Shaping a minibinder against a Streptomyces regulatory protein

The target, a regulatory protein from Streptomyces or possibly one domain of it, has this sequence: MILARFLEGLADHWESLESTPTERLGSAVVDLSVAFLMSLAEAHGLLSPHPRRSELLEEIKAFIIRNLGEPHLSPQQIAAEHHISVRYLHLLFNHDKRTVRGFLQEQRLEHCRADLTDPFHPGRTVGVIRARWGFRDDAVFGRAFKKAYGISPGEYRKRHFQVL

The starting design is a minibinder of 68 residues: MSEEEERELVKKILRETLRKLERQVEEIVRLLEEKEEITEEEFFEAMDKFEELADDLLELIREFRRRR

Predicted complex (target, then binder):
């Protein structure tokens, strides 16, 4: 089974990876693992969609968006706030074709992107903007931003303000 | 305990946590593919254990980075 072999390989070679951005790798592994296991359960007929799931999912998404600035926002905290298990939270996001952590990062990046070009607050630094939306580490933010939008946050802002 | 000894301890615990995650994934897959009638409760109990291990892993990664 591919996922188990991947996790085994990480455990065997983790020490050779210690100089890379391991937090992002760890988060991605967790998110992919949850998405895979929930999809496999769904394929075995264990989990089925319900109309009430859509309403709860939208409430959870709204909560996440309101709390993007909390750097320690976690699936456990989100689940506790809504009086559901962490596993049910992951089920809800599996229907949305993404993970909880993936949604959180996507929203944080989009809000940072919007702030970088906000004409009403041109004096905000990249560091202030990323911290505002919950990124604690400059390097992690820079790489995630570049992966999502193709260029660095500083370059993105520069190109946008050159038009003005 | 020296910073090098603390860092090596975190690395050891991190590797052990990855091994626990691997075993938990294998257990969940086994339940889904080999057991004729897994209940939602059994699946969610196994997933809950996976999520606890996953949170431990991510916290250990943050700890390891702070000690660099």
């Amino acid at each position: 089974m591919i996922l188990a072999r991947f996790l085994e390989g990480l455990a065997d070679h983790w020490e050779s990876l210690e100089s890379t951005p391991t937090e992002r790798l760890g988060s991605a592994v967790v998110d992919l693992s949850v998405a895979f296991l929930m999809s496999l359960a769904e394929a075995h007929g264990l989990l089925s969609p319900h109309p009430r799931r859509s309403e709860l999912l939208e409430e959870i998404k709204a909560f996440i968006i309101r709390n993007l600035g909390e750097p320690h926002l976690s699936p456990q905290q989100i689940a506790a706030e809504h009086h559901i298990s962490v596993r049910y939270l992951h089920l809800l996001f599996n229907h949305d074709k993404r993970t909880v952590r993936g949604f959180l990062q996507e929203q944080r990046l989009e809000h940072c992107r919007a702030d970088l070009t906000d004409p009403f607050h041109p004096g905000r630094t990249v560091g202030v903007i990323r911290a505002r939306w919950g990124f604690r580490d400059d390097a992690v933010f820079g790489r995630a931003f570049k992966k999502a939008y193709g260029i660095s946050p500083g370059e993105y802002r520069k190109r946008h303000f050159q038009v003005l | 305990m020296s910073e090098e000894e603390e860092r090596e301890l975190v690395k050891k615990i991190l590797r052990e946590t990855l091994r626990k995650l691997e075993r938990q994934v294998e257990e969940i897959v086994r339940l889904l593919e080999e057991k004729e009638e897994i209940t939602e409760e059994e699946f969610f109990e196994a997933m809950d254990k996976f999520e606890e291990l996953a949170d431990d892993l991510l916290e250990l990664i943050r700890e390891f980075r702070r000690r660099r």

The site is mostly helical. Its nonpolar stretch runs from target Leu3 and Trp14 through Val30, Val34 and Leu37 to loop residues Leu46 and Leu47, bordered by acids such as Glu8, Glu18 and Glu23. The binder lays two helices across it.

All structures and binding outcomes here come from computation, and none has been checked by experiment. Each variant is built on the best design so far, the incumbent, and compared with it. Its replacements, always in the binder, are kept only if it wins.

We begin with Lys35Asp + Glu37Gly + Ala54Gly, which leaves predicted binding about the same. The two loop positions have no lasting contact before or after. On the second helix, Ala54 rests against target Val30, which glycine hardly reaches, so that small contact seems dispensable.

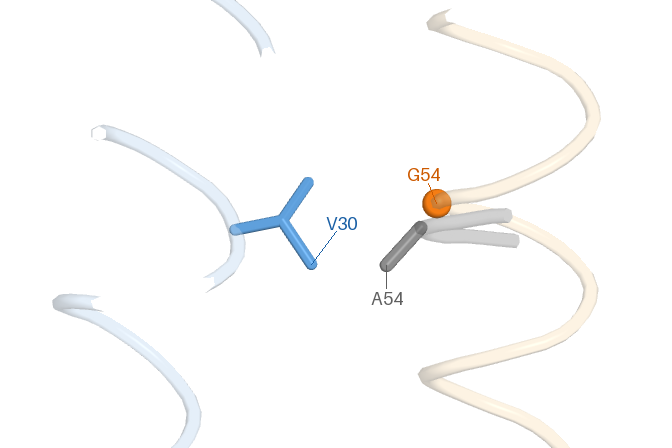
Ala54Gly beside target Val30, with the old side chain in gray, the new in orange and target residues in blue, as in all close-ups. Only one of the repeated predictions is pictured each time, with dashes for its possible hydrogen bonds; the text goes by what most predictions agree on, which may be fewer bonds.

Phe43Ile + Phe44Tyr + Leu58Ile is predicted to bind far worse. In the incumbent, Phe43 lies against target Met38, Ala41 and Leu46, Phe44 against Leu47, and Leu58 along Gly26, Ser27 and Val30. The variant has no reliable placement, so we cannot inspect its contacts or tell which of these second-helix changes matters.

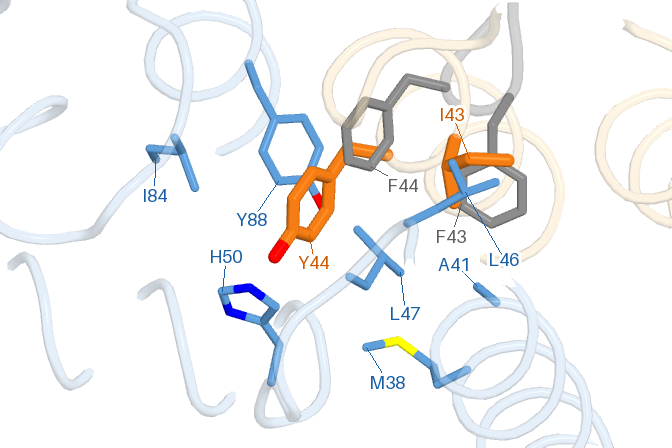
Phe44Tyr and Phe43Ile with target Met38, Ala41, Leu46, Leu47, His50, Ile84 and Tyr88.

With Glu22Phe + Phe43Met + Phe44Asp, the modelled interface deteriorates sharply. Again, no trustworthy arrangement emerges. A large ring replaces the first-helix acid beside target Leu7 and Glu8, while both phenylalanines lose their rings. Crowding at one site or lost nonpolar contact at the other could be responsible.

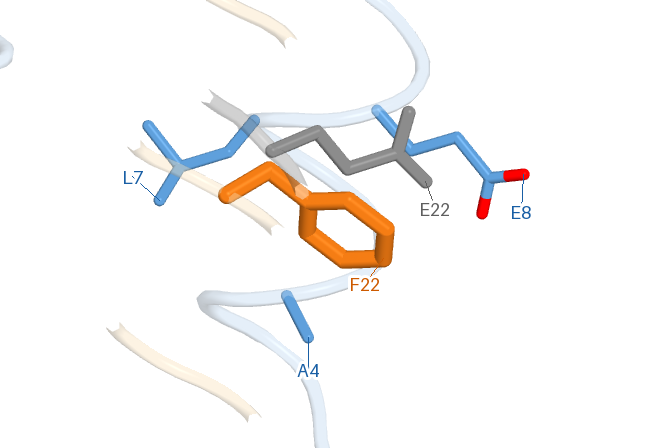
Glu22Phe with target Ala4, Leu7 and Glu8.

Arg7Ile + Arg15Lys makes no appreciable difference to predicted binding. On the first helix, both Arg7 and the untouched Lys11 lose their salt bridges to target Glu18. Lys15 leans on target Ala11, where arginine made a backbone hydrogen bond. These polar links appear to count for little here, perhaps because water competes for them.

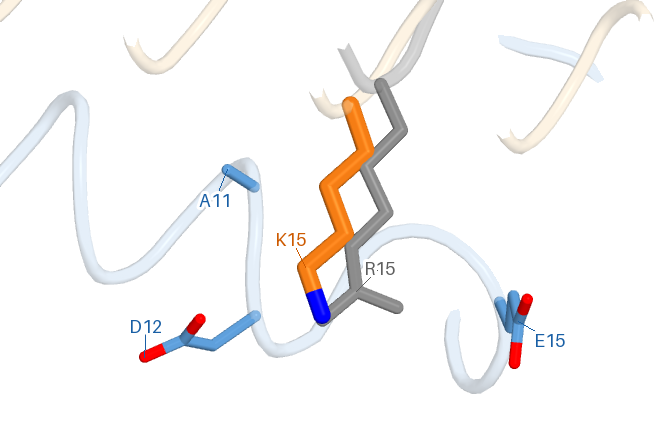
Arg15Lys with target Ala11, Asp12 and Glu15.

For Leu14Ile + Phe44Asn + Asp55Gly, the prediction is also essentially unchanged. Isoleucine keeps leucine's contact with target Trp14, and position 55 stays unengaged. Residue 44 trades target Leu47 for Arg52, while binder Glu51 finds target Arg53 and Tyr88. New polar contacts may compensate for the missing ring.

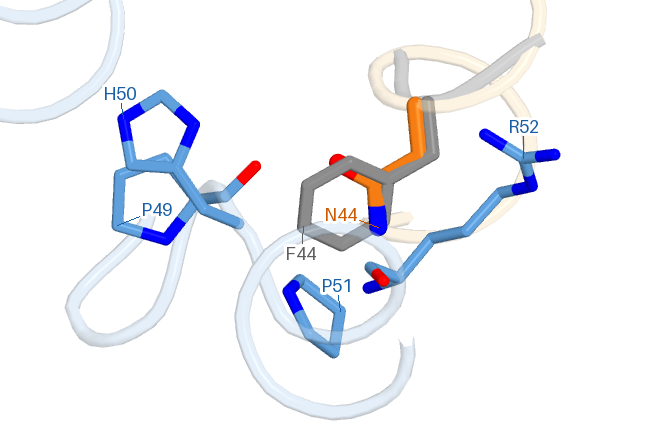
Phe44Asn with target Pro49, His50, Pro51 and Arg52, the old binder overlaid on the new pose.

Leu14Phe + Glu22Ile + Phe44Gln is predicted to weaken binding. Phe14 still meets target Trp14, and Ile22 adds target Ala4 while removing an acid from beside Glu8. But Gln44 merely grazes target Tyr88, and binder Val25, Met47 and Phe64 each lose a contact. The larger nonpolar groups may disturb how the helices sit.

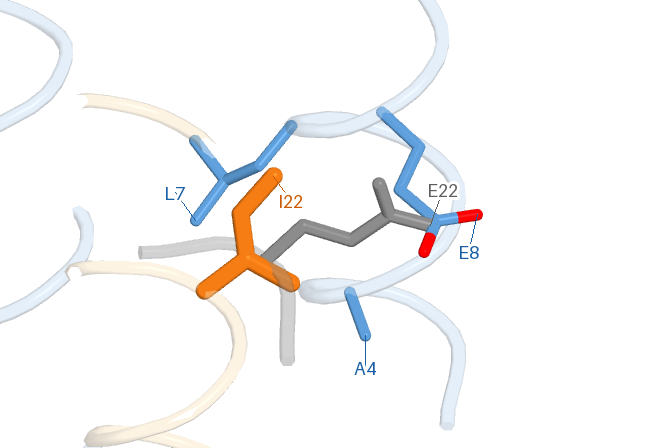
Glu22Ile with target Ala4, Leu7 and Glu8.

Under Glu51Lys + Ala54Gly, the modelled interface holds level. On the second helix, residue 51 moves from target Val86 to Val34, and glycine again all but loses Val30. Binder Glu41 gains a hydrogen bond to target Ser85, suggesting that this region can rearrange at little cost.

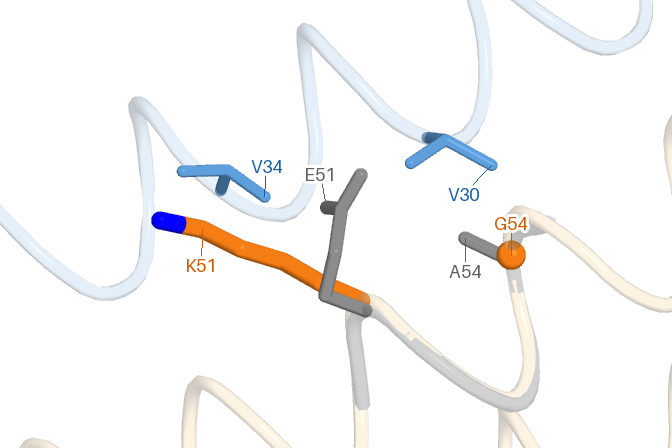
Glu51Lys and Ala54Gly with target Val30 and Val34, the old binder overlaid on the new pose.

Val25Trp + Ile38Trp + Phe44Trp is predicted to bind worse. Trp25, on the first helix, gives up target Met1 but reaches Ser33 and Phe36. Trp38 retains target Leu46, and Trp44 adds Met38 and Tyr88. Meanwhile binder Glu22 and Glu26 lose target Leu7 and Ala4, respectively. Bulky rings can touch more residues while possibly propping their neighbours away.

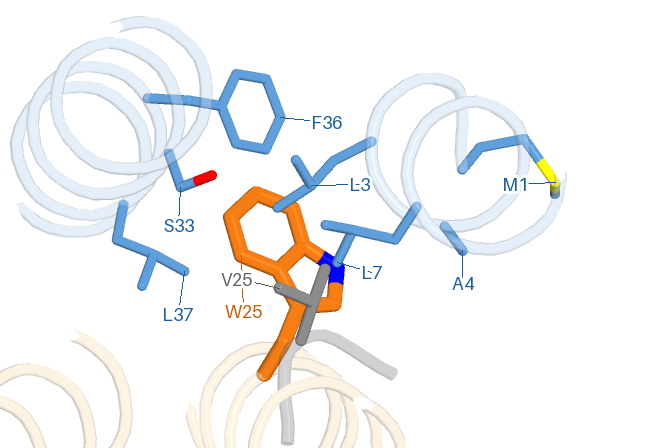
Val25Trp with target Met1, Leu3, Ala4, Leu7, Ser33, Phe36 and Leu37.

Glu22Ala + Glu40Val is predicted to bind far better. Alanine fits against target Ala4, Leu7 and Glu8, without the like-charge repulsion that glutamate brought to Glu8. Val40, at the start of the second helix, offers target Leu46 a nonpolar partner, and binder Phe44 gains target His83 and Ile84. Phenylalanine and isoleucine also removed the charge at 22, in variants that lost, so small size may matter too. The credit cannot be divided between the replacements, and both enter the incumbent.

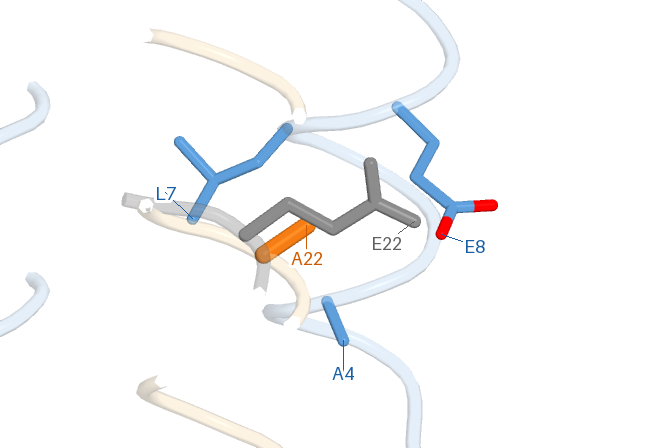
Glu22Ala with target Ala4, Leu7 and Glu8.

With Lys11Arg + Leu14Ile + Leu57Phe, the modelled interface improves. Arg11 keeps the salt bridge to target Glu18 and also lies along Glu15, while Ile14 stays against target Trp14. On the second helix, Leu57 only brushed target Val30, but phenylalanine spans Trp14, Gly26 and Val30. Glycine's lack of a side chain plausibly leaves room for the ring, although this replacement is not isolated. All three are carried forward.

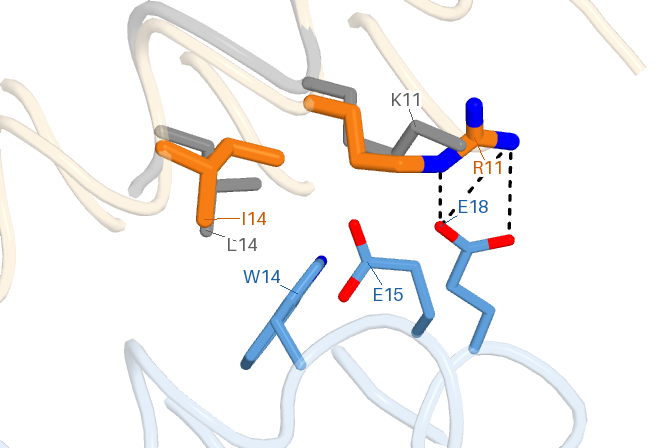
Lys11Arg and Leu14Ile with target Trp14, Glu15 and Glu18.

Val25Ala + Arg68Leu leaves predicted binding much as it is. Alanine keeps target Leu3 but loses Met1, Ala4 and Leu37, and the terminal residue loses its faint touch on target Ser19. Binder Phe50 now reaches target Leu37, which may offset the smaller side chain.

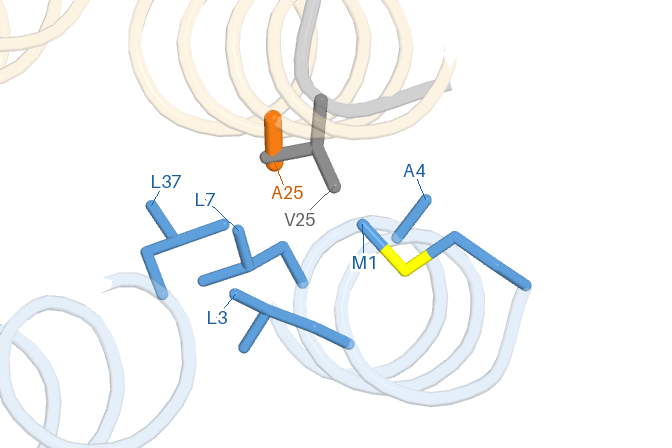
Val25Ala with target Met1, Leu3, Ala4, Leu7 and Leu37.

Phe44Asn + Arg68Met is likewise neutral in the prediction. Asparagine exchanges the ring's contacts with target Met38, Leu47, His83 and Ile84 for a hydrogen bond to the His83 backbone, and Met68 stays unengaged. Position 44 apparently can do without an aromatic residue.

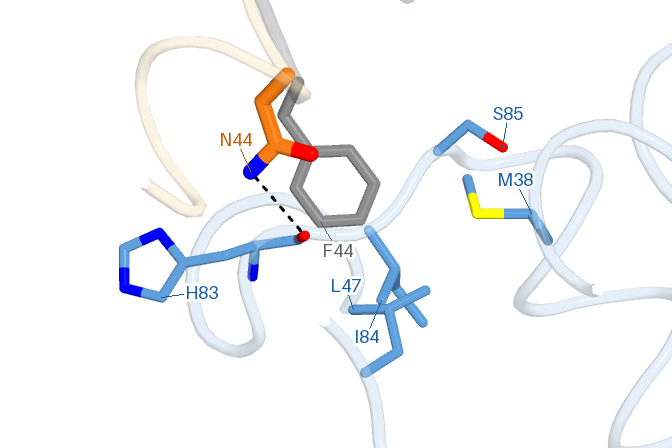
Phe44Asn with target Met38, Leu47, His83, Ile84 and Ser85.

Leu18Phe + Ile38Ala + Asp55Asn is predicted to weaken binding greatly. On the first helix, Phe18 meets the same target Leu10, Ala11 and Trp14, but binder Phe57 loses Trp14 and binder Arg11 loses Glu18, which suggests crowding. In the loop, Ala38 no longer reaches target Leu46, and neutral Asn55 gives up the salt bridge that Asp55 now makes with target Arg87. Any of these could contribute.

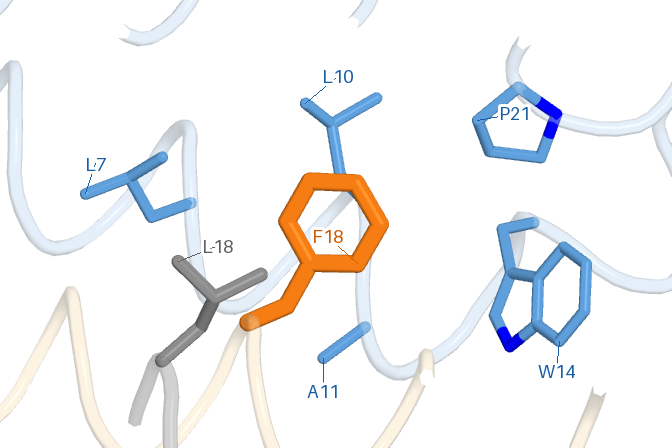
Leu18Phe with target Leu7, Leu10, Ala11, Trp14 and Pro21.

The modelled interface deteriorates with Val29Met + Phe43Leu. Met29, on the first helix, adds target Leu40 to Met1. Leu43 keeps target Ala41 and Leu46 but swaps Met38 for Leu47, and binder Val40 comes away from Leu46. Every variant lacking Phe43 has lost, hinting that its ring fits particularly well, though it never changes alone.

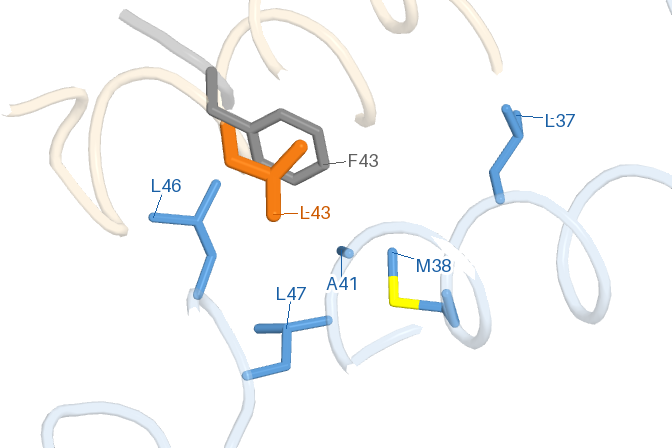
Phe43Leu with target Leu37, Met38, Ala41, Leu46 and Leu47.

Ile28Leu + Phe57Met is predicted to bind much worse. Leu28 preserves the first helix's contact with target Leu37, whereas Met57 loses target Trp14 and Gly26 and scarcely reaches Val30. A flexible chain seems a poor substitute for the broad ring, in keeping with the gain when Phe57 arrived, though Leu28 may share the blame.

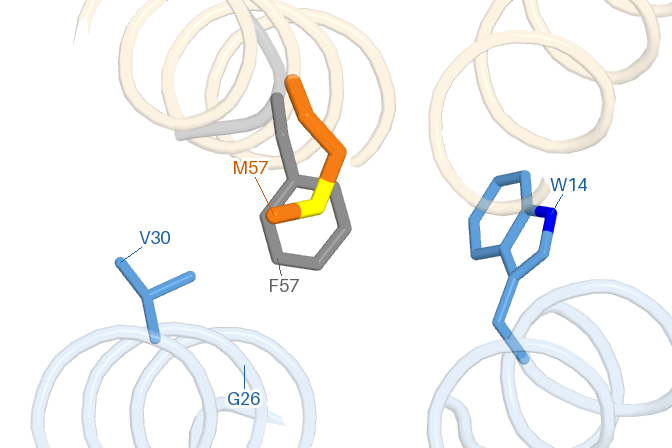
Phe57Met with target Trp14, Gly26 and Val30.

Ile14Val + Leu32Ser + Phe50Ser brings a large drop in predicted binding. In the incumbent, Ile14 meets target Trp14, Leu32 covers Leu40, Ala41 and His44, and Phe50 covers Ser33 and Val34. The variant cannot be placed with any certainty. Shrinking all three, and making two polar, probably strips away too much nonpolar surface.

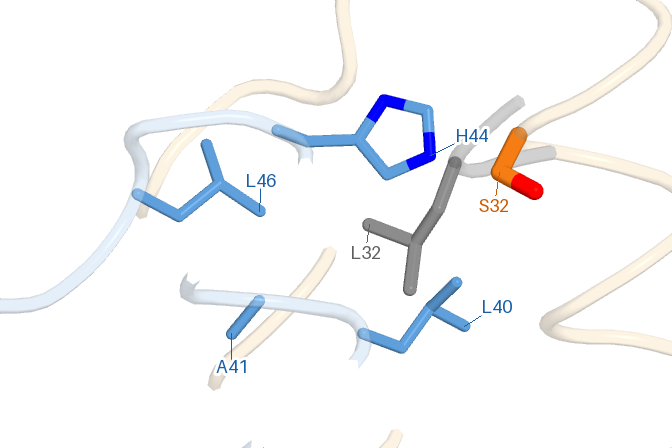
Leu32Ser with target Leu40, Ala41, His44 and Leu46.

Glu51Lys + Phe64Leu has little effect on predicted binding. Lysine forfeits glutamate's hydrogen bond to target Ser85 and salt bridge to Arg87, but binder Glu41 picks up Ser85 and may compensate. Late in the second helix, Leu64 lies against target Glu18 as phenylalanine did.

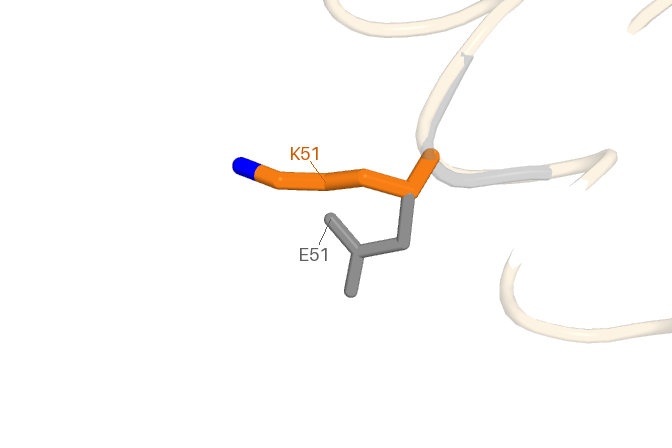
Glu51Lys with the old binder overlaid on the new pose and no target residue near enough to draw.

Lys12Gln + Arg15Lys + Glu33Ser is predicted to strengthen binding, and becomes the incumbent. Lys15 keeps arginine's contacts with target Ala11 and Trp14 and its salt bridge to Glu15, now lying against that acid too. Gln12 skims target Glu15, Ser33 remains at the fringe of target His44, and binder Phe50 gains target Leu37. These modest shifts do not clearly explain the gain, especially as Arg15Lys appeared earlier in a neutral variant.

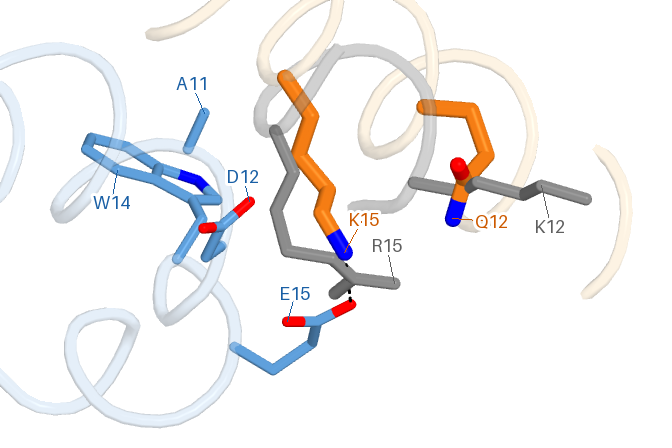
Arg15Lys and Lys12Gln with target Ala11, Asp12, Trp14 and Glu15.

The best design overall therefore carries Lys11Arg + Lys12Gln + Leu14Ile + Arg15Lys + Glu22Ala + Glu33Ser + Glu40Val + Leu57Phe. It is predicted to bind far better than the start, with a confidently modelled interface, and reads: MSEEEERELVRQIIKETLRKLARQVEEIVRLLSEKEEITVEEFFEAMDKFEELADDFLELIREFRRRR

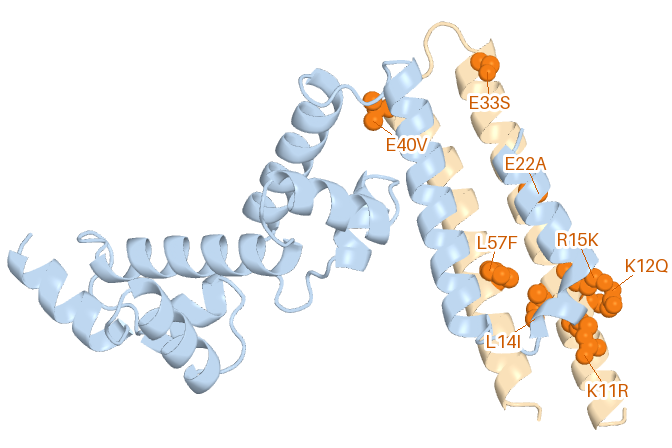
The whole final complex, with the target pale blue, the binder pale orange and side chains that differ from the start as orange spheres.

What does this target want? Bearing in mind that replacements always came in groups, the predictions favor a nonpolar face with side chains sized to their places. Around target Trp14, that means aliphatic residues at binder positions 14 and 18, with Phe57 reaching across to Gly26 and Val30. Binder Ile28, Leu32 and Phe50 cover the stretch around target Leu37, while Ile38, Val40 and Phe43 surround target Leu46. Position 22, facing target Ala4 and Glu8, appears best small and uncharged.

At the rim, the favored design sets basic residues at 11, 15 and 19 against target acids, though several salt bridges prove expendable. Binder positions 44, 51, 54, 64 and 68 allow some freedom. The predictions argue against acids at 22 and 40 together, against adding bulky rings at 14, 18, 22 or 25, and against losing the rings at 43 and 57 or trading the nonpolar residues at 32 and 50 for small polar ones.